# Reading a nanobody interface, one replacement at a time

A phenylalanine on a helix, its greasy ring turned toward the solvent, is the landmark of this site. The target is a DUF4031 domain-containing protein from Bacteroidota, and the binder is a nanobody. Structures and outcomes alike are computed, so experiments could disagree with any of them.

Target: MALVRFHWDFFGPDAVPTAEHFCRHVEEFCDREGITRPRTWTSAFPARCVATLECEEAHMRTVRDALRPKRAERIISP

Starting binder: DVQLQASGGGSVQAGGSLRLSCVASQNVSEINMIGWYRQVPGSQRERVALIFFAHIFYAGSVEGRFTISRDNAKNSIYLQMNNLKPEDSAVYYCRADSDNSYWGQGTQVTVSS

A model of the two together, with the target as the first chain:
Amino acid sequence: MALVRFHWDFFGPDAVPTAEHFCRHVEEFCDREGITRPRTWTSAFPARCVATLECEEAHMRTVRDALRPKRAERIISP
Amino acid sequence: DVQLQASGGGSVQAGGSLRLSCVASQNVSEINMIGWYRQVPGSQRERVALIFFAHIFYAGSVEGRFTISRDNAKNSIYLQMNNLKPEDSAVYYCRADSDNSYWGQGTQVTVSS
């Protein structure tokens, strides 16, 4: 199964805790939608914090349409 | 940029109700995460109620007493606060996240015994 990653950007003084809360809400969304074993994390940068969801590609349309990520990419396993 | 205008705070006796309003400068239906935070002096802002796309989440301490809602036609969100307790006294802020995060001005809620 191919994996995909989705990204959302957060700015301002609360960017890190907001991105972390966003990830928890994404996990709850995944549970409701039957997206099993999602992986979420945050990545802090000087000007922003990025929330990431990784899941199976089969769920790409569901995530894209419901959560409107800023960026998405496929993860190609060697 | 999103501009947010919060209103509806005030003083009320315990057990009373207040309704907070927050008007956004752009369509609230296009905002991914929007809701209410509160802060007492000396503490960090805590999340009270959030609309996350089509889903709603509440802090455990307010669940069953507070209701968040959205009126897309008025570009507004509301927080209906029922059965208020002195512990609910705080400055309440609305916050909107799209690809950026924006805060409204605070509105004071004071609940007396």

The landmark is the target's F22. Around it lie H21, H25 and V26, with L67 and A66 alongside. Charged residues, E28, R32 and E33, mark one side, and a loop carrying F11 marks another. The starting binder covers F22 with M33 from CDR1 and with F52 and F53 from CDR2. Its framework R47 hydrogen-bonds to H25, and N100 in CDR3 rests on F11.

Each mutant below is compared with the baseline, the best design so far. Try to guess each answer before reading on.

## Trial 1: N to T at position 32, F to H at position 53

Would this mutant, changed in CDR1 and CDR2, outcompete the baseline for the target?

Prediction: no, plausibly it would lose, and the baseline stays. In the baseline, F53 lies against the target's F22, A66 and L67, while N32 only grazes R68. The model finds no reliable placement for the mutant, so its new contacts can't be read. A likely factor is that histidine is more polar than phenylalanine and suits that greasy patch less well.

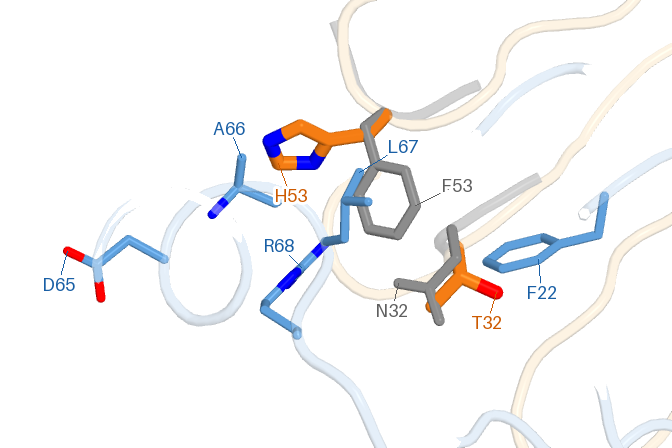
Old side chains are gray, new ones orange and target residues blue: F to H at position 53 and N to T at position 32, laid onto the earlier pose near F22, D65, A66, L67 and R68. Each close-up shows one of several predicted models, with close polar atoms joined by dashes; only those that persist from model to model count as bonds in the text.

## Trial 2: F to I at position 57, R to Y at position 95

Would these replacements, in CDR2 and CDR3, disrupt binding to the target?

Prediction: yes, binding is disrupted, and the baseline is kept. F57 starts out against the target's E28, and R95 just reaches T18. The mutant has no dependable pose. Isoleucine lacks the aromatic ring of F57, which may matter, but the two replacements can't be separated.

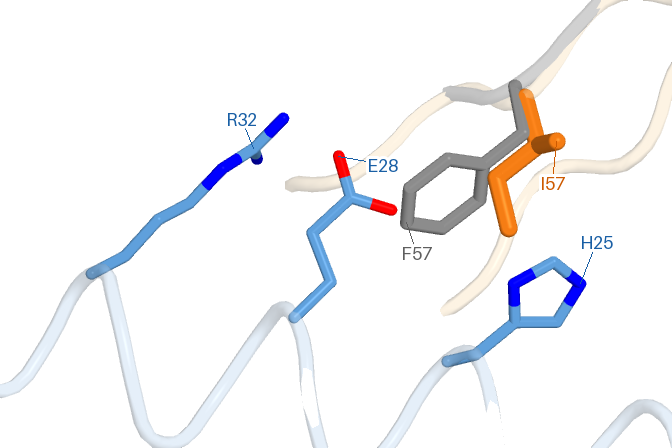
F to I at position 57, laid onto the earlier pose, with the target's H25, E28 and R32.

## Trial 3: D to I at position 97, S to N at position 98

If these neighbors in CDR3 were replaced, would you call the result a stronger or weaker binder?

Prediction: stronger, by a large margin, and this mutant becomes the baseline. D97 had only a faint contact with the target's T18; I97 now covers both F10 and T18. N98 adds a light touch on F10 where S98 had no steady contact, and H55 gains a hydrogen bond to E33. Swapping a charged side chain for a greasy one beside F10 probably helps, though the pair was tested together.

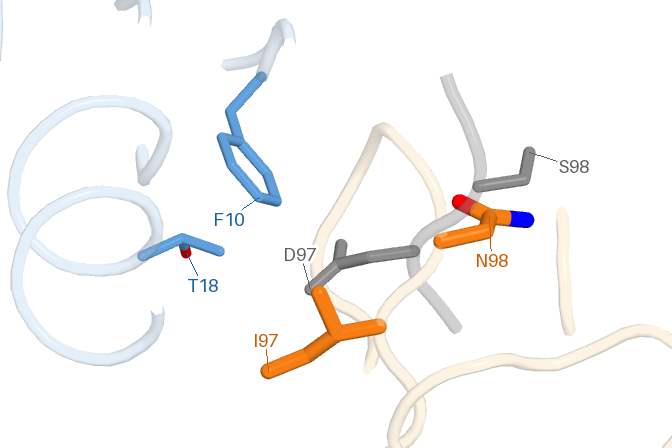
D to I at position 97 and S to N at position 98, beside the target's F10 and T18.

## Trial 4: F to L at position 52, N to R at position 100

How would these replacements, in CDR2 and CDR3, change the interaction with the target?

Prediction: they would weaken it, so the baseline stands. F52 spans the target's F22, H25, V26 and L67, but L52 keeps only L67. R100 still rests on F11, as N100 did. Elsewhere, N32 loses its hydrogen bond to R68, H55 loses its bond to E33, and F53 lets go of F22. Leucine's smaller, non-aromatic side chain plausibly explains the lost coverage at position 52.

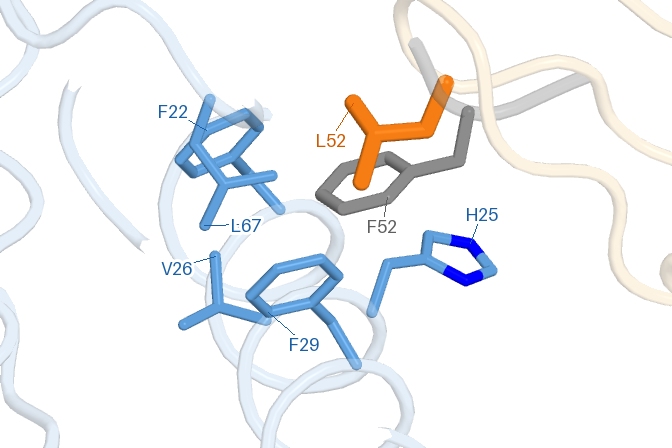
F to L at position 52, with the target's F22, H25, V26, F29 and L67.

## Trial 5: F to W at position 52, F to N at position 53, I to E at position 56

Would this triple mutant, changed only in CDR2, outcompete the baseline?

Prediction: no, plausibly it would lose badly; the baseline remains. F52 and F53 both cover the target's F22 and L67, with F52 also reaching H25 and V26, and the backbone of I56 hydrogen-bonds to R32. No trustworthy pose emerges for the mutant. Polar asparagine is a poor match for a greasy surface, which may contribute, but no single replacement can be blamed.

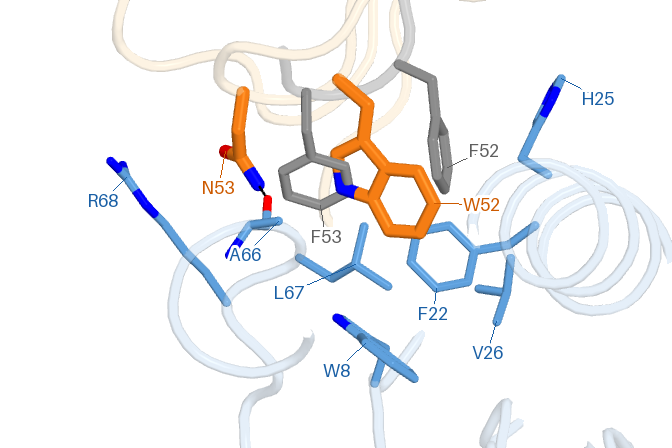
F to W at position 52 and F to N at position 53, with the target's W8, F22, H25, V26, A66, L67 and R68.

## Trial 6: F to L at position 52, R to G at position 95

Would these replacements, in CDR2 and CDR3, disrupt binding to the target?

Prediction: yes, binding is severely disrupted, and the baseline holds. F52 covers the target's F22, H25, V26 and L67, and R95 hydrogen-bonds to T18. The mutant's pose is too uncertain to interpret. Glycine has no side chain to replace arginine's, while leucine offers less surface than phenylalanine; either could contribute.

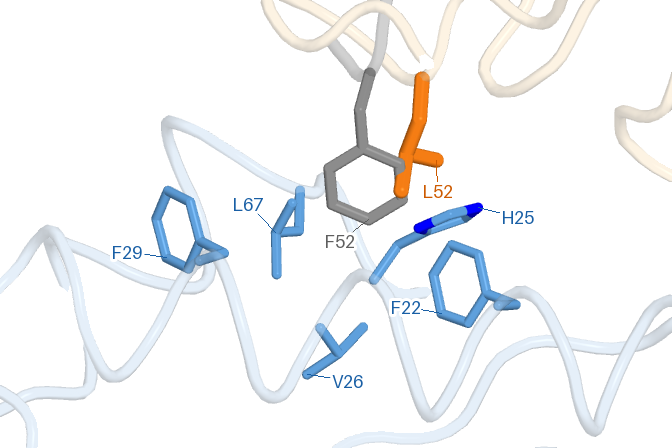
F to L at position 52, with the target's F22, H25, V26, F29 and L67.

## Trial 7: F to T at position 53, H to V at position 55

If both CDR2 residues were replaced, would the result be a stronger or weaker binder?

Prediction: much weaker, leaving the baseline in place. F53 covers the target's F22 and L67, while H55 sits against F29 and hydrogen-bonds to E33. The model can't settle the mutant on the site. Valine's side chain can't form a hydrogen bond, and threonine is small and partly polar, so both swaps plausibly cost something.

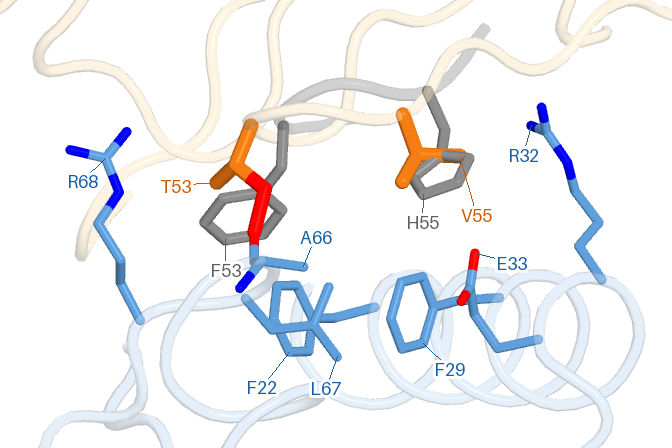
F to T at position 53 and H to V at position 55, with the target's F22, F29, R32, E33, A66, L67 and R68.

## Trial 8: F to H at position 52, N to I at position 100, S to Y at position 101

How would this triple mutant, changed in CDR2 and CDR3, interact with the target?

Prediction: far more weakly, so the baseline is unchanged. F52 holds the target's F22, H25, V26 and L67; N100 rests on F11, and S101 on T18. The new arrangement can't be modelled with confidence. Histidine is more polar than the ring it replaces, a possible handicap beside F22, but the three effects stay tangled.

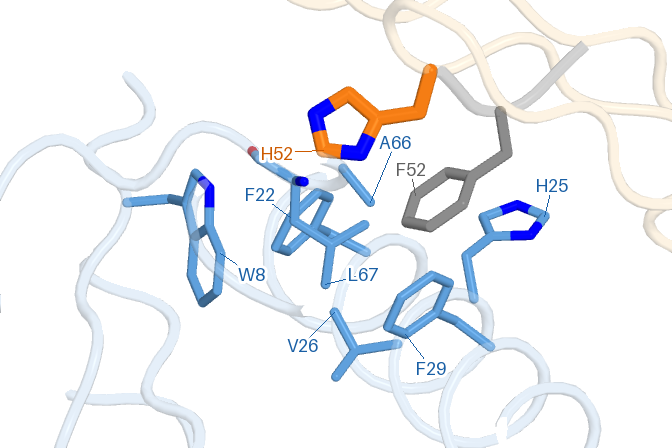
F to H at position 52, with the target's W8, F22, H25, V26, F29, A66 and L67.

## Trial 9: M to L at position 33, N to R at position 100

Would this mutant, changed in CDR1 and CDR3, outcompete the baseline?

Prediction: yes, plausibly it would, and it becomes the baseline. L33 keeps M33's contact with the target's H25 but gives up F22. R100 stays on F11, as N100 did. R47 gains H21, while N32 loses its hydrogen bond to R68 and F57 loses R32. With gains and losses so mixed, the contacts don't explain the improvement.

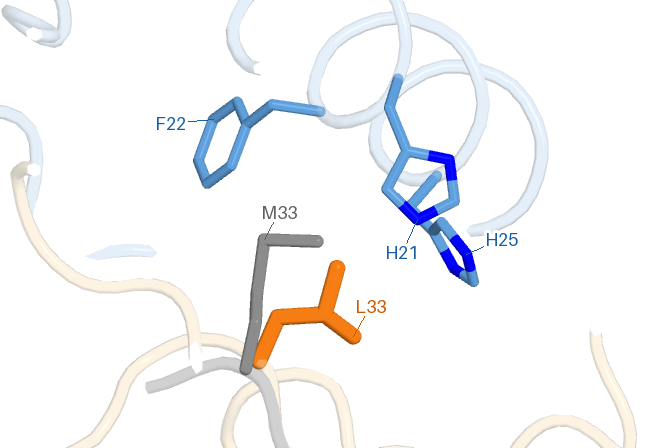
M to L at position 33, with the target's H21, F22 and H25.

## Trial 10: V to I at position 28, A to R at position 54

Would these replacements, in CDR1 and CDR2, disrupt binding to the target?

Prediction: yes, badly, and the baseline stays. Neither position has a steady contact beforehand. I28 still has none, and R54 merely brushes the target's A66. Meanwhile R47 loses H21, F53 loses R68 and F57 loses H25. A long, charged arginine gains little from small, nonpolar A66, which may be part of the problem.

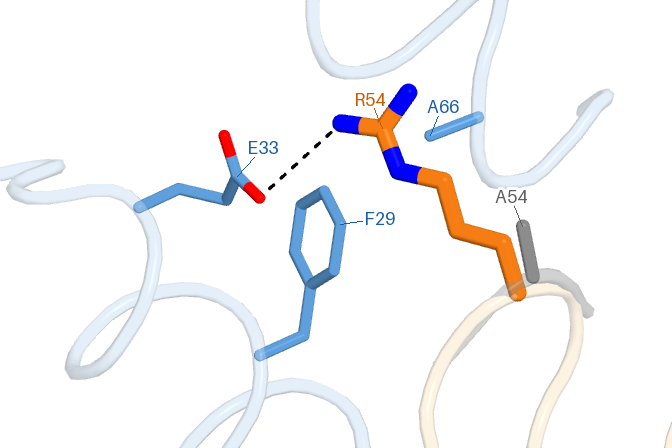
A to R at position 54, with the target's F29, E33 and A66.

## Trial 11: I to R at position 56, D to R at position 99

If these CDR2 and CDR3 residues were replaced, would binding be stronger or weaker?

Prediction: weaker, and the baseline is retained. R56 keeps the backbone hydrogen bond to the target's R32, and R99 keeps both its backbone pairing with F11 and its contact there. What disappears is H55's hydrogen bond to E33. Two added positive charges may sit poorly on a surface that already presents R32 and K70, though that is only an inference.

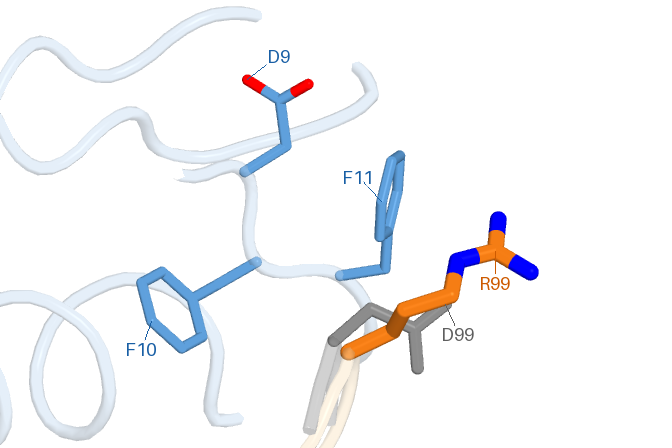
D to R at position 99, with the target's D9, F10 and F11.

## Trial 12: V to I at position 28, A to R at position 54, D to E at position 99

How would this triple mutant, changed in all three CDRs, interact with the target?

Prediction: more weakly, so the baseline holds. E99 keeps D99's contacts with the target's F11 and adds a salt bridge to K70. But R54 now lies near R68, and like charges repel, a plausible cost. L33 trades H25 for F22, R47 loses H21, and F57 gains R32. The predicted loss is smaller than in trial 10, which lacked only the change at 99, a tentative point in favor of E99.

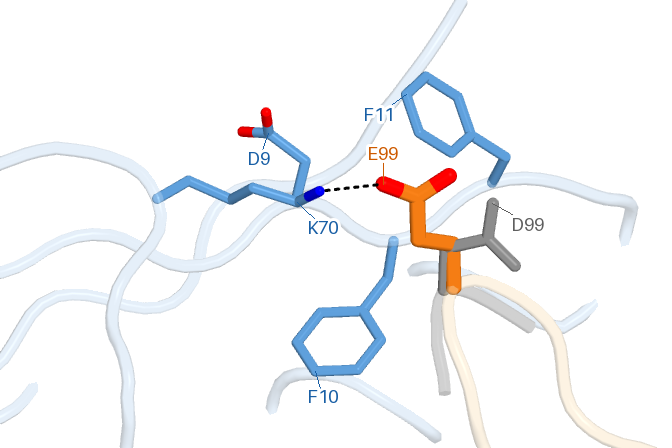
D to E at position 99, with the target's D9, F10, F11 and K70.

## Trial 13: L to I at position 50, I to W at position 97, D to M at position 99

Would this mutant, changed in CDR2 and CDR3, outcompete the baseline?

Prediction: no, plausibly it would lose by a wide margin; the baseline remains. I50 keeps the target's H25, W97 adds F22 to F10 and T18, and M99 keeps F11. Yet R47 loses H21, and H55 loses its hydrogen bond to E33. Tryptophan's bulk may disturb its surroundings, but the contacts alone don't account for so large a drop.

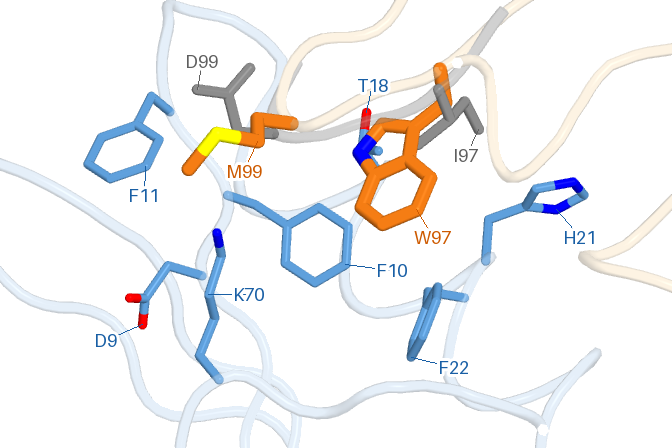
I to W at position 97 and D to M at position 99, with the target's D9, F10, F11, T18, H21, F22 and K70.

## Trial 14: S to D at position 29, L to Y at position 33

Would these CDR1 replacements disrupt binding to the target?

Prediction: yes, severely, and the baseline stays. On paper Y33 looks richer than L33: it touches and hydrogen-bonds to both H21 and H25 of the target, where L33 only touches H25. D29 loses a faint contact with R68. The listed contacts don't explain the result, a reminder that more contacts need not mean a better predicted binder.

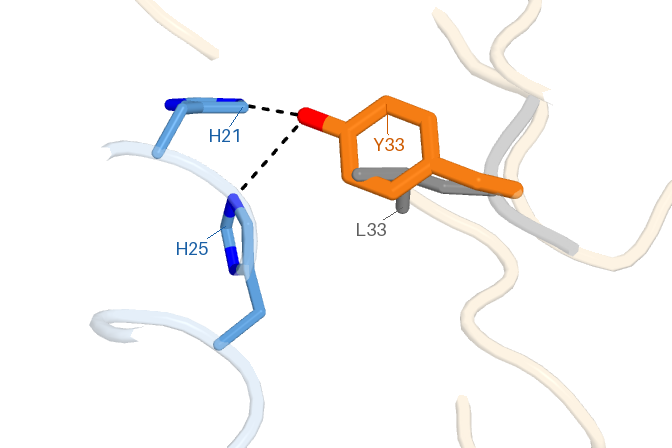
L to Y at position 33, with the target's H21 and H25.

## Trial 15: V to I at position 28, I to F at position 31, D to E at position 99

If these CDR1 and CDR3 residues were replaced, would you expect a stronger or weaker binder?

Prediction: stronger, and this mutant becomes the baseline. I28 and F31 have no steady contact with the target, like the residues they replace. E99 keeps F11 and gains a salt bridge to K70, while H55 adds contacts with R32 and E33. The opposite charges of E99 and K70 offer a likely reason, but the trial doesn't isolate it.

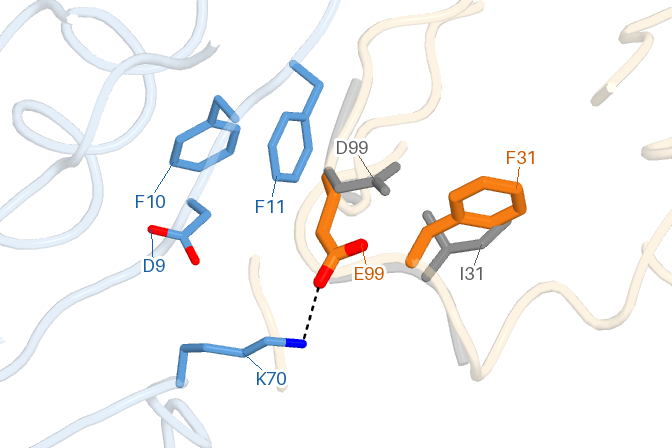
D to E at position 99 and I to F at position 31, with the target's D9, F10, F11 and K70.

## Trial 16: L to E at position 33, E to R at position 99

How would these replacements, in CDR1 and CDR3, change the interaction with the target?

Prediction: they would weaken it, and the baseline is kept. E33 hydrogen-bonds to the target's H25 and touches F22, but R47 loses its contacts with H21 and H25. R99 holds onto F11 yet forfeits the salt bridge to K70. Arginine and lysine are both positive, so that reversal of charge is a plausible cost.

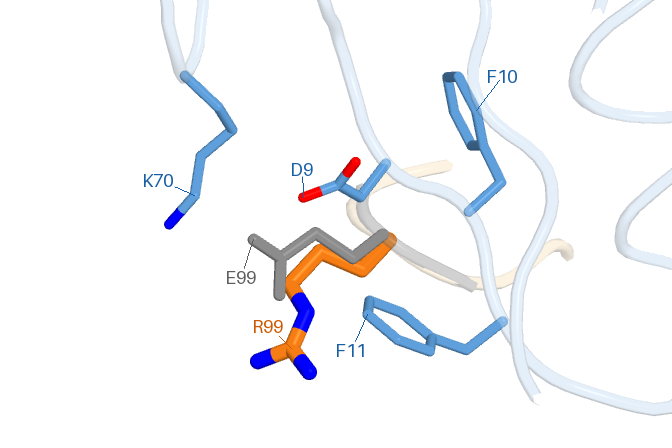
E to R at position 99, with the target's D9, F10, F11 and K70.

## Trial 17: F to W at position 52, H to D at position 55

Would this mutant, with both changes in CDR2, outcompete the baseline?

Prediction: no, plausibly it would lose heavily, and the baseline stands. W52 keeps all of F52's contacts and adds the target's F29. D55 forms a salt bridge with R32 but loses F29 and E33, including the hydrogen bond. L50 also loses H25, F53 loses A66, and I56 loses its backbone bond to R32. Aspartate shares E33's negative charge, which may explain part of the loss.

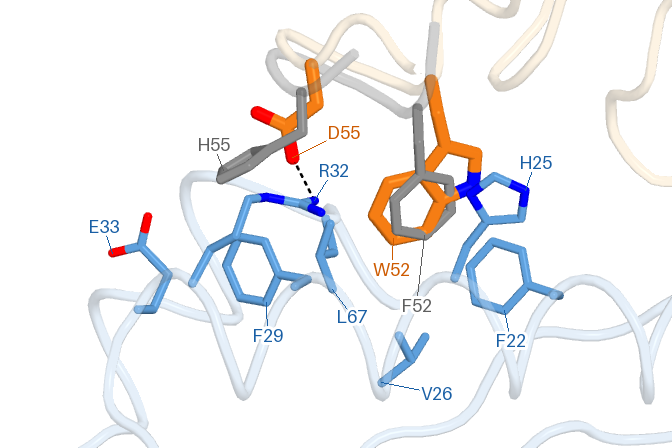
F to W at position 52 and H to D at position 55, with the target's F22, H25, V26, F29, R32, E33 and L67.

## Trial 18: F to I at position 31, R to G at position 100

Would these replacements, in CDR1 and CDR3, disrupt binding to the target?

Prediction: yes, strongly, and the baseline is unchanged. Position 31 has no steady target contact before or after. R100 rests on the target's F11, whereas G100 scarcely reaches it, and H55 loses E33. Glycine's missing side chain is a likely contributor, though the change at 31 came with it.

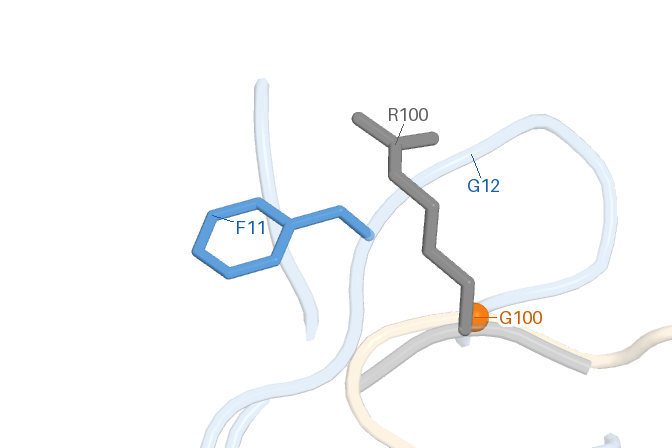
R to G at position 100, with the target's F11 and G12.

## The best design

The overall best is the mutant from trial 15, predicted to be far better than the starting binder. It carries I28, F31, L33, I97, N98, E99 and R100.

Final binder: DVQLQASGGGSVQAGGSLRLSCVASQNISEFNLIGWYRQVPGSQRERVALIFFAHIFYAGSVEGRFTISRDNAKNSIYLQMNNLKPEDSAVYYCRAINERSYWGQGTQVTVSS

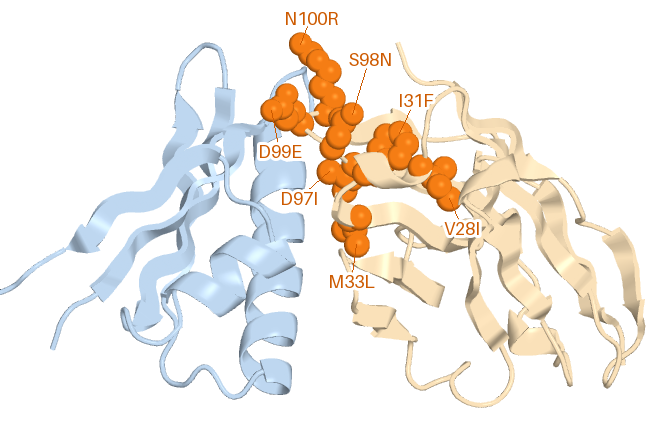
The whole final complex, with the target pale blue, the binder pale orange and the side chains that differ from the start shown as orange spheres.

## What this target wants from a binder

The predictions favor a greasy, aromatic center. F52 and F53 cover the target's F22 and L67, and every mutant that replaces either one falls behind, always alongside other changes. Even tryptophan at 52 fails to help. Leucine at 33, resting on H25, belongs to the best design; tyrosine and glutamate there both appear in losing mutants despite their added hydrogen bonds.

Around that center, the predictions favor matched polarity and charge. H55 suits E33, and neither valine nor aspartate replaces it successfully. R47, never varied, bonds to H25 and forms a salt bridge with E28 in the final model. At 99, an acid suits K70: glutamate features in the best design, while arginine loses in both its trials.

In CDR3, isoleucine at 97 fits F10 and T18, whereas tryptophan comes with a large loss. Arginine at 100 rests on F11, but it loses in one pairing and wins in another, so its own value stays uncertain.

What to avoid, then, is polar or shrunken side chains over F22, extra positive charge near R68 or K70, and trust in contact gains alone. Most replacements were tested together, so these are leanings rather than rules.